Student: The target is a DUF6471 domain-containing protein from Pseudomonadota: MNEQTWNQRATNLLKSQMVLAGMSYEELIQRLAAIGVDESYKGIANKINRGTFSFVFFMQCMKALGVNEIRL

The starting antibody Fv, numbered sequentially along each chain, is: VH: EVQLVQSGAEVKKPGASVKVSCKASGYSFIHMFIHWVRQAPGQGLEWIGGISPELDDTVYRRKFQGRVTMTADTSTSTVYMELSSLRSEDTAVYYCARAVHRFSFGVWGQGTLVTVSS VL: DVQVTQSPSSLSASVGDRVTITCRSSQSLLFLDGKNGLSWYLHKPGKAPQLLIYEASNRASGVPDRFSGSGSGTDFTLTISSLQPEDFATYYCMQSKYAPLTFGQGTKVEIK

The predicted pose of the binder on its target:
Amino acid sequence: MNEQTWNQRATNLLKSQMVLAGMSYEELIQRLAAIGVDESYKGIANKINRGTFSFVFFMQCMKALGVNEIRL
Amino acid sequence: EVQLVQSGAEVKKPGASVKVSCKASGYSFIHMFIHWVRQAPGQGLEWIGGISPELDDTVYRRKFQGRVTMTADTSTSTVYMELSSLRSEDTAVYYCARAVHRFSFGVWGQGTLVTVSS
Amino acid sequence: DVQVTQSPSSLSASVGDRVTITCRSSQSLLFLDGKNGLSWYLHKPGKAPQLLIYEASNRASGVPDRFSGSGSGTDFTLTISSLQPEDFATYYCMQSKYAPLTFGQGTKVEIK
Repeated sequence: MNEQTWNQRATNLLKSQMVLAGMSYEELIQRLAAIGVDESYKGIANKINRGTFSFVFFMQCMKALGVNEIRL
Repeated sequence: EVQLVQSGAEVKKPGASVKVSCKASGYSFIHMFIHWVRQAPGQGLEWIGGISPELDDTVYRRKFQGRVTMTADTSTSTVYMELSSLRSEDTAVYYCARAVHRFSFGVWGQGTLVTVSS
Repeated sequence: DVQVTQSPSSLSASVGDRVTITCRSSQSLLFLDGKNGLSWYLHKPGKAPQLLIYEASNRASGVPDRFSGSGSGTDFTLTISSLQPEDFATYYCMQSKYAPLTFGQGTKVEIK
């Protein structure tokens, strides 16, 4: 599996949690701000769509969503 | 106030496809999360999947993977669910619903009866 | 898949009765923020389902206060404190912590 395919899997994992939660980029940004993570709409959308976000960022998003378990 | 209005009843033969529409009224269609749920005669409710126009992303229940496609048209504020390779057990009322409060369905369409018969 | 099982599958009751329906999940539905991914719906033939309770205990807008939800983790309860004629319907719980989203099998509340 090449690097681009892995990036797409990372993007899809994060987006699928947002779809299930009914959480928009705007609401995610607000919740991230509440835990000290500052993101713009364009910045967060680009970061998520590239699929190269850090594991720390992923963990911050899961905390904002309230998710404590995911299935790969 | 948000309303979801679905297309009318459909009768299909086994092996065909059906495409059901769900038109949203109100503001901010792009930010809506629309899910599809069905109920076969005499059965309970079954989740099919969901779509986010903003995220340009879908999530499907595994048993429908490969047979279901959900799309969104922001110019008409409409979500579509297409189910292919229809079987008699796909006969059901199909509902679209808007996710609210993180994980609950607060607004529902009126339902679309899809009948699959020879 | 996370299964949610309702009890009872059906019941007969009279107007004015207190009705209790339980929903048990095969996995904990508790999120990190202390909320539960569990909702309750009312469904009548020929009508769309109606949200009654979200996040286990929060009443949806316009839902009468005779409806209440409780529980956390794996065990949840919907209570109707004084059954009204319009409450004869089928009730569903739904878990929404894990994909696929899954409904209980339903509890039919019938007039005695």

Tutor: Every structure and outcome here is a computed prediction, untested by experiment.

Student: Heavy-chain R102V replaces an arginine that rests on target Ala21 and hydrogen-bonds to the backbones of Gly22 and Leu65. Is this variant going to bind worse?

Tutor: No, about equally in the predictions, so the parent sequence, our best so far, stays. Valine lies against target Ala21 and Met23. Losing the hydrogen bonds may be offset by removing a positive charge near target Arg31.

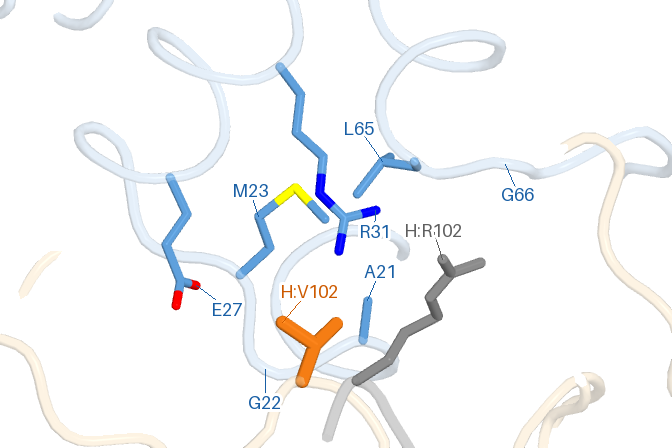
Heavy-chain R102V, with the old side chain gray, the new one orange, and target residues including Ala21, Met23 and Arg31 blue. Here and below, any dashes link polar atoms that lie close in one sampled model; only those that persist from model to model count as bonds in the text.

Student: Heavy-chain Phe33 covers target Val19, Gly22, Met23 and Ser24, while heavy-chain Glu54 touches target Tyr25 and hydrogen-bonds to Tyr41. Would F33M/E54T disrupt binding?

Tutor: Yes, predicted binding is severely disrupted, and no reliable pose emerges. Threonine may be too short to reach target Tyr41, but either swap could be responsible.

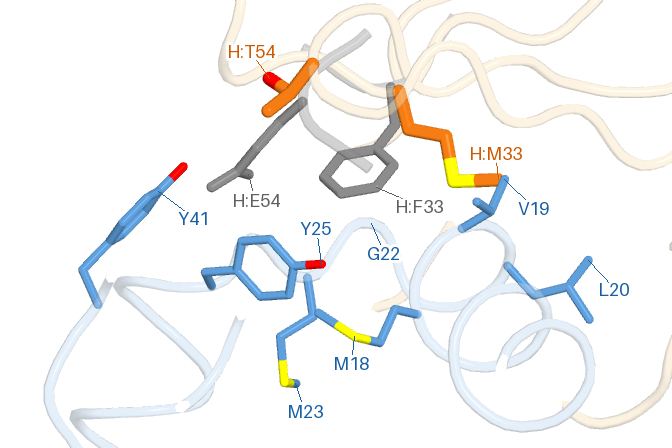
Heavy-chain F33M/E54T laid onto the parent's pose, beside target Val19, Gly22, Tyr25 and Tyr41.

Student: What does heavy-chain E54D with light-chain L32Q do to binding? The glutamate meets those two tyrosines, and the leucine touches target Asn68 and shares a backbone hydrogen bond with Gly66.

Tutor: It greatly weakens predicted binding, leaving the new contacts uncertain. Aspartate keeps the charge with less reach, and glutamine makes a nonpolar side chain polar. Either might matter.

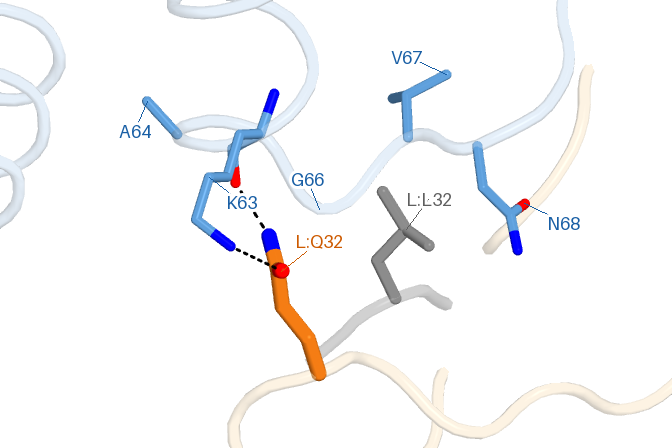
Light-chain L32Q near target Gly66, Val67 and Asn68.

Student: Heavy-chain Leu55 sits against target Met18 and Tyr25, and light-chain Leu101 against target Leu20. Is the variant with heavy-chain L55F and light-chain L101F going to bind worse?

Tutor: Yes, it is predicted to bind worse. There is no dependable structure to explain why, though one or both rings may be too bulky for spaces that suit leucine.

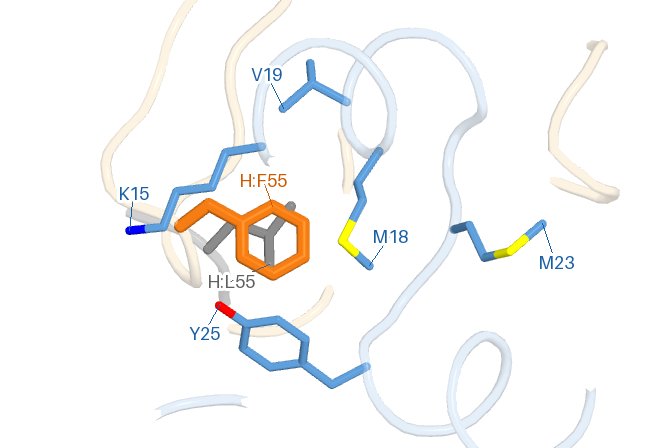
Heavy-chain L55F beside target Lys15, Met18 and Tyr25.

Student: Would heavy-chain E54V with light-chain F31H disrupt binding? The glutamate bonds to target Tyr41, and the phenylalanine lies over target Gly66 and Val67.

Tutor: Yes, modelled binding falls sharply, with no trustworthy pose. Valine's side chain cannot hydrogen-bond, and histidine is more polar than phenylalanine, so both patches could suffer.

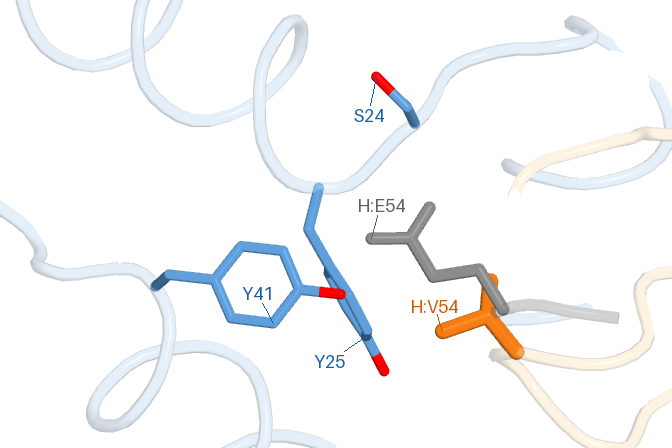
Heavy-chain E54V with target Ser24, Tyr25 and Tyr41.

Student: Heavy-chain Gly50 only grazes target Val19, while heavy-chain Arg102 reaches target Ala21, Gly22 and Leu65. What does G50Y/R102S do to binding?

Tutor: It is expected to weaken binding greatly, and the pose is unresolved. Since valine was tolerated at heavy-chain 102, I suspect crowding by the tyrosine, but serine could also contribute.

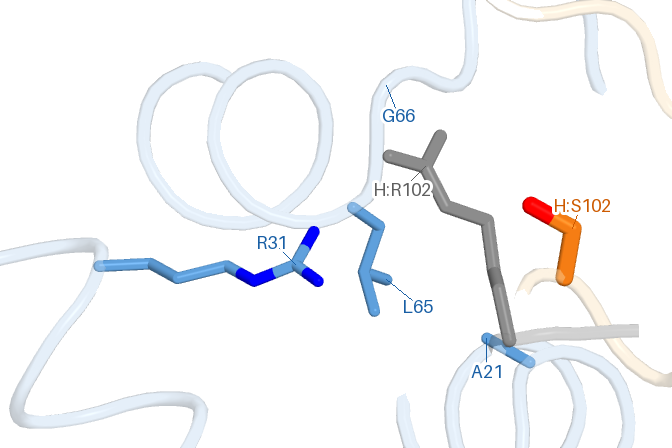
Heavy-chain R102S laid onto the parent's pose, near target Ala21, Arg31 and Leu65.

Student: Heavy-chain F33V removes the ring spanning target Val19, Gly22, Met23 and Ser24. Is this variant going to bind worse?

Tutor: No, it is predicted to bind better, and it becomes the parent sequence. Valine keeps only the contacts with target Val19 and Gly22. However, heavy-chain His35 gains a hydrogen bond to the backbone of target Val19, and heavy-chain Phe103 bonds backbone to backbone with target Ala21. The smaller side chain probably lets this target helix settle against its neighbours on the antibody.

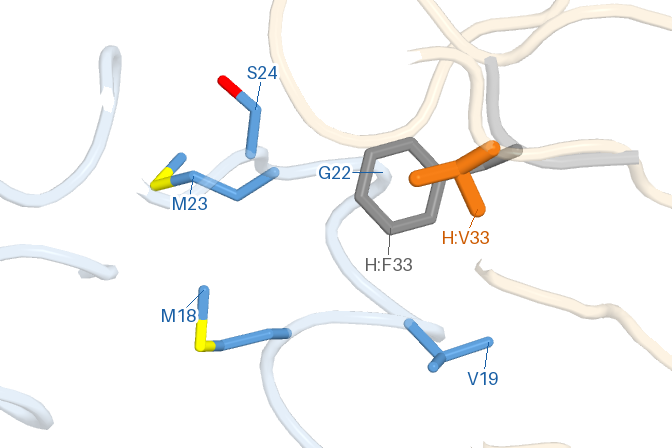
Heavy-chain F33V beside target Val19, Gly22, Met23 and Ser24.

Student: Heavy-chain Arg102 now touches target Met23 and bonds to the Leu65 backbone, close to Arg31. Heavy-chain Phe103 covers target Leu20 and Ala21. Would R102Y/F103P disrupt binding?

Tutor: No, it greatly enhances predicted binding, and both swaps enter the parent sequence. Proline still sits on target Leu20 and Ala21, while tyrosine makes only glancing contacts. Heavy-chain His101 gains packing and a backbone hydrogen bond with target Ala21, and heavy-chain His35 reaches target Leu20. Proline restricts the backbone and may hold the loop in a helpful shape, although this pair does not isolate its effect.

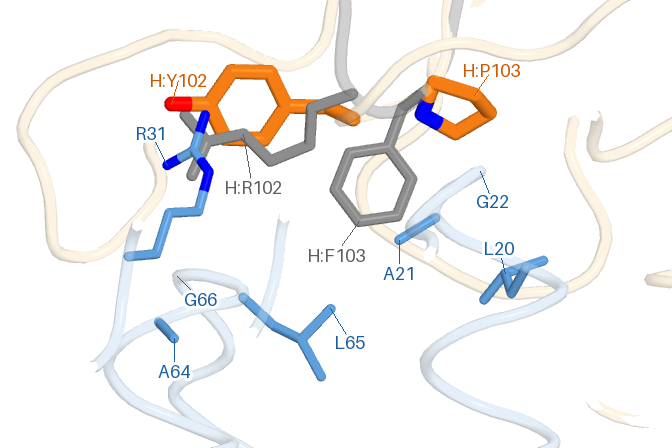
Heavy-chain R102Y/F103P with target Leu20, Ala21, Arg31 and Leu65.

Student: What does heavy-chain Y102R with light-chain K97R do to binding? The tyrosine skims target Leu20, Ala21, Arg31 and Leu65, and the lysine hydrogen-bonds to target Asn68.

Tutor: It strengthens computed binding, so both swaps are carried forward. Heavy-chain Arg102 takes over from neighbouring His101 at target Ala21, bonds to the Leu65 backbone, and lies against Arg31 despite their like charges. Light-chain Arg97 keeps the bond to target Asn68. The bonds to the target's backbone may explain the gain, but neither swap can be credited alone.

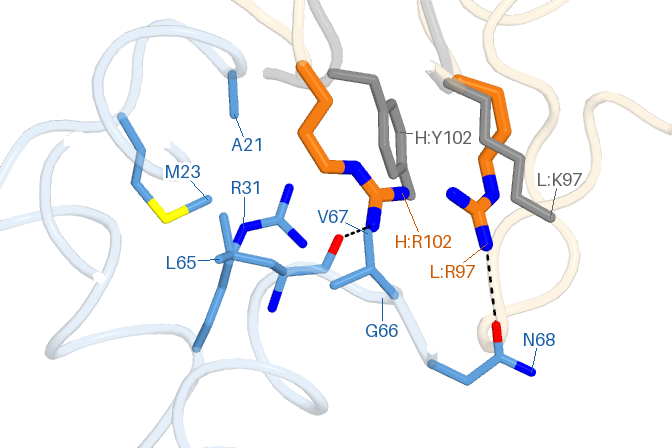
Heavy-chain Y102R and light-chain K97R with target Ala21, Arg31, Leu65 and Asn68.

Student: Heavy-chain D57V/R102G removes that arginine from target Ala21 and Leu65, plus an aspartate that touches target Lys15 and bonds to the Ser16 backbone. Is this variant going to bind worse?

Tutor: Yes, far worse by prediction. Valine still meets target Lys15 but loses the hydrogen bond, glycine hardly reaches the target, and heavy-chain His35 loses its contacts. Lost polar bonds and a floppier loop are both plausible causes.

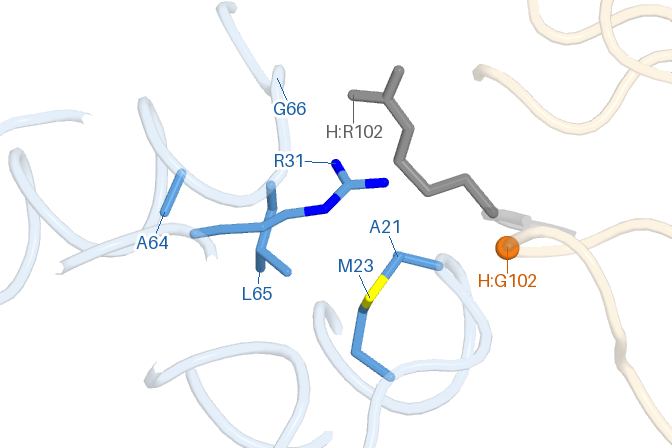
Heavy-chain R102G near target Ala21, Arg31 and Leu65.

Student: Heavy-chain His35 bonds to the backbone of target Val19 and touches Leu20, while light-chain Leu32 lines target Gly66 through Asn68. Would heavy-chain H35Y with light-chain L32Q disrupt binding?

Tutor: Yes, modelled binding is weaker. Tyrosine bonds to the backbones of target Val19, Leu20 and Gly22, but glutamine only brushes the target, and heavy-chain Arg102 loses its hold on target Ala21. The added hydrogen bonds apparently cannot repay those losses.

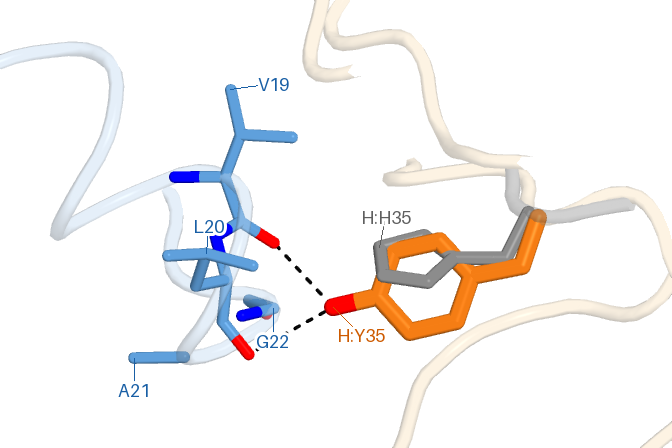
Heavy-chain H35Y beside target Val19, Leu20 and Gly22.

Student: Heavy-chain Val33 rests on target Val19 and Gly22. What does V33Y do to binding?

Tutor: It weakens predicted binding dramatically. Tyrosine adds bonds to the backbones of target Met23 and Ser24, yet heavy-chain His35 loses target Val19 and Leu20. The ring may prop the helix away, consistent with phenylalanine also trailing valine here.

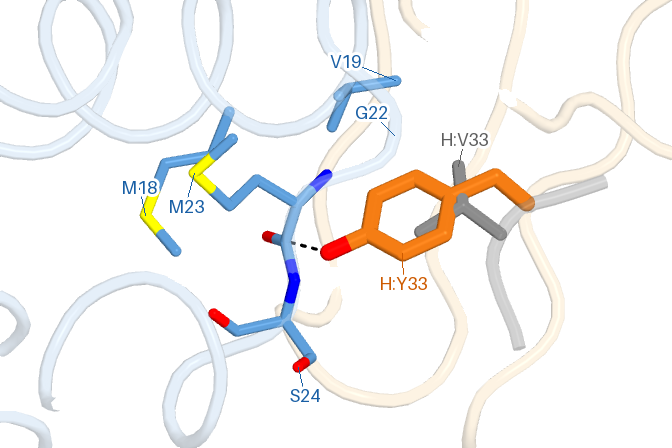
Heavy-chain V33Y with target Val19, Gly22, Met23 and Ser24.

Student: Is the variant with heavy-chain H35I and light-chain F31Y going to bind worse? The histidine holds target Val19 and Leu20, and the phenylalanine covers target Gly66 and Val67.

Tutor: Yes, it is expected to bind much worse. Isoleucine makes no lasting contact, tyrosine retains only target Gly66, and heavy-chain Arg102 slips off target Ala21 and Arg31. Losing the histidine's hydrogen bond may matter, though the tyrosine could share the blame.

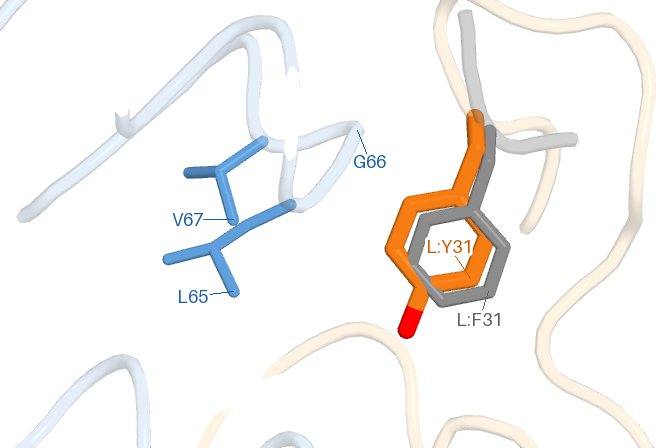
Light-chain F31Y near target Leu65, Gly66 and Val67.

Student: Would heavy-chain V33H, replacing the valine on target Val19 and Gly22, disrupt binding?

Tutor: Yes, computed binding drops steeply. Histidine touches target Gly22 and Met23 and bonds to the latter's backbone, but gives up Val19. This spot seems to prefer a compact nonpolar group to a ring, even one offering a hydrogen bond.

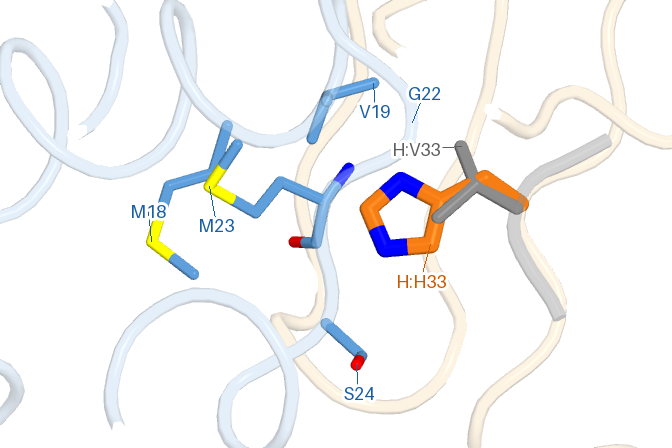
Heavy-chain V33H beside target Val19, Gly22 and Met23.

Student: Light-chain Leu101 leans on target Leu20. What does L101M do to binding?

Tutor: Nothing notable; predicted binding holds steady, and the parent sequence keeps leucine. Methionine makes only faint contact with target Leu20, but heavy-chain Val59 now meets that residue, perhaps compensating.

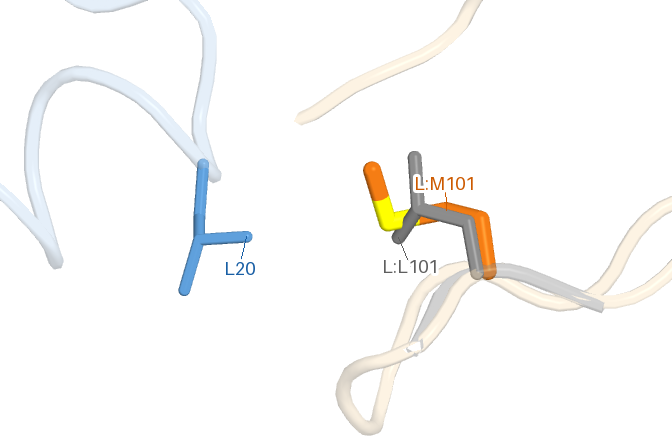
Light-chain L101M next to target Leu20.

Student: Heavy-chain Glu54 bonds to target Tyr41 and the Tyr25 backbone, and heavy-chain Arg102 to the backbones of target Ala21 and Leu65. Is the E54F/R102Q variant going to bind worse?

Tutor: Yes, far worse in the predictions, with no credible pose to inspect. Phenylalanine cannot supply glutamate's side-chain hydrogen bonds, and glutamine has less reach than arginine, so either could contribute.

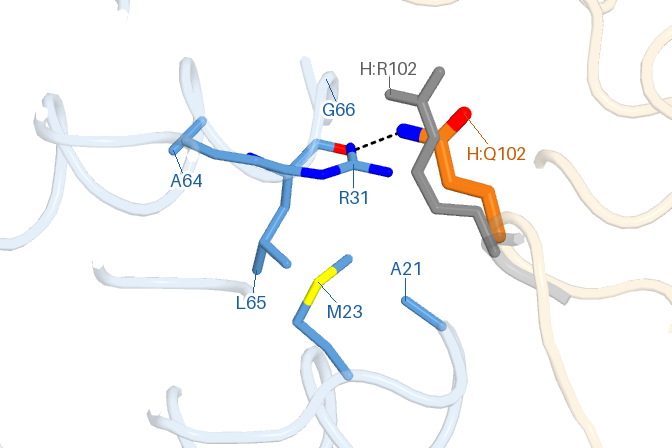
Heavy-chain R102Q near target Ala21, Arg31 and Leu65.

Student: Which variant comes out best overall?

Tutor: The one carrying heavy-chain F33V/F103P and light-chain K97R, with arginine back at heavy-chain 102. It is predicted to bind far better than the start, with a confidently modelled interface: VH: EVQLVQSGAEVKKPGASVKVSCKASGYSFIHMVIHWVRQAPGQGLEWIGGISPELDDTVYRRKFQGRVTMTADTSTSTVYMELSSLRSEDTAVYYCARAVHRPSFGVWGQGTLVTVSS VL: DVQVTQSPSSLSASVGDRVTITCRSSQSLLFLDGKNGLSWYLHKPGKAPQLLIYEASNRASGVPDRFSGSGSGTDFTLTISSLQPEDFATYYCMQSRYAPLTFGQGTKVEIK

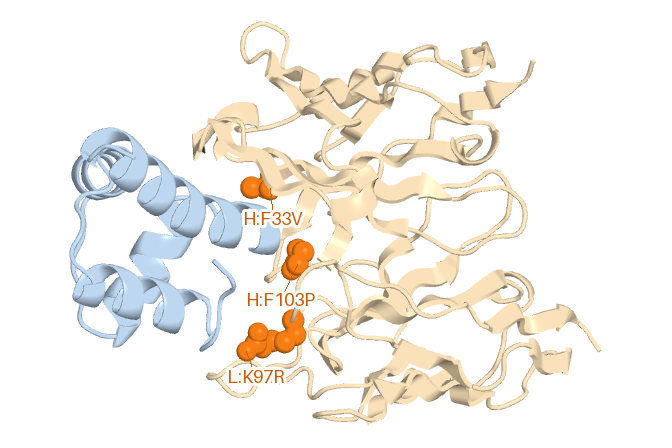
The whole final complex, with the target pale blue, the binder pale orange, and the side chains that differ from the start as orange spheres.

Student: So what does this target want from a binder?

Tutor: The predictions favor a close fit around target Val19, Leu20 and Ala21. The clearest evidence is at heavy-chain 33, where valine beats phenylalanine, tyrosine and histidine in single swaps. Nearby, heavy-chain His35 supplies a hydrogen bond to the helix backbone. Target Leu20 takes nonpolar neighbours: heavy-chain Trp47 and Pro103, and light-chain Ala99 and Leu101, the last tolerating methionine. Heavy-chain Arg102 adds bonds to the target's backbone, although valine does about as well in the starting sequence.

To one side, the favored design sets heavy-chain Glu54, a long hydrogen-bond acceptor, against target Tyr25 and Tyr41, with heavy-chain Leu55 and Asp57 at target Lys15. To the other, nonpolar light-chain Phe31 and Leu32 cover the target loop from Gly66 to Asn68, and light-chain Arg97 adds a hydrogen bond. These preferences, like that for proline, are less certain because they come from paired swaps.

The predictions argue against rings at heavy-chain 33, and for caution in replacing heavy-chain Glu54 or His35, or light-chain Phe31 or Leu32, since every variant doing so fares worse. An extra hydrogen bond seems a poor trade when it costs the packing around it.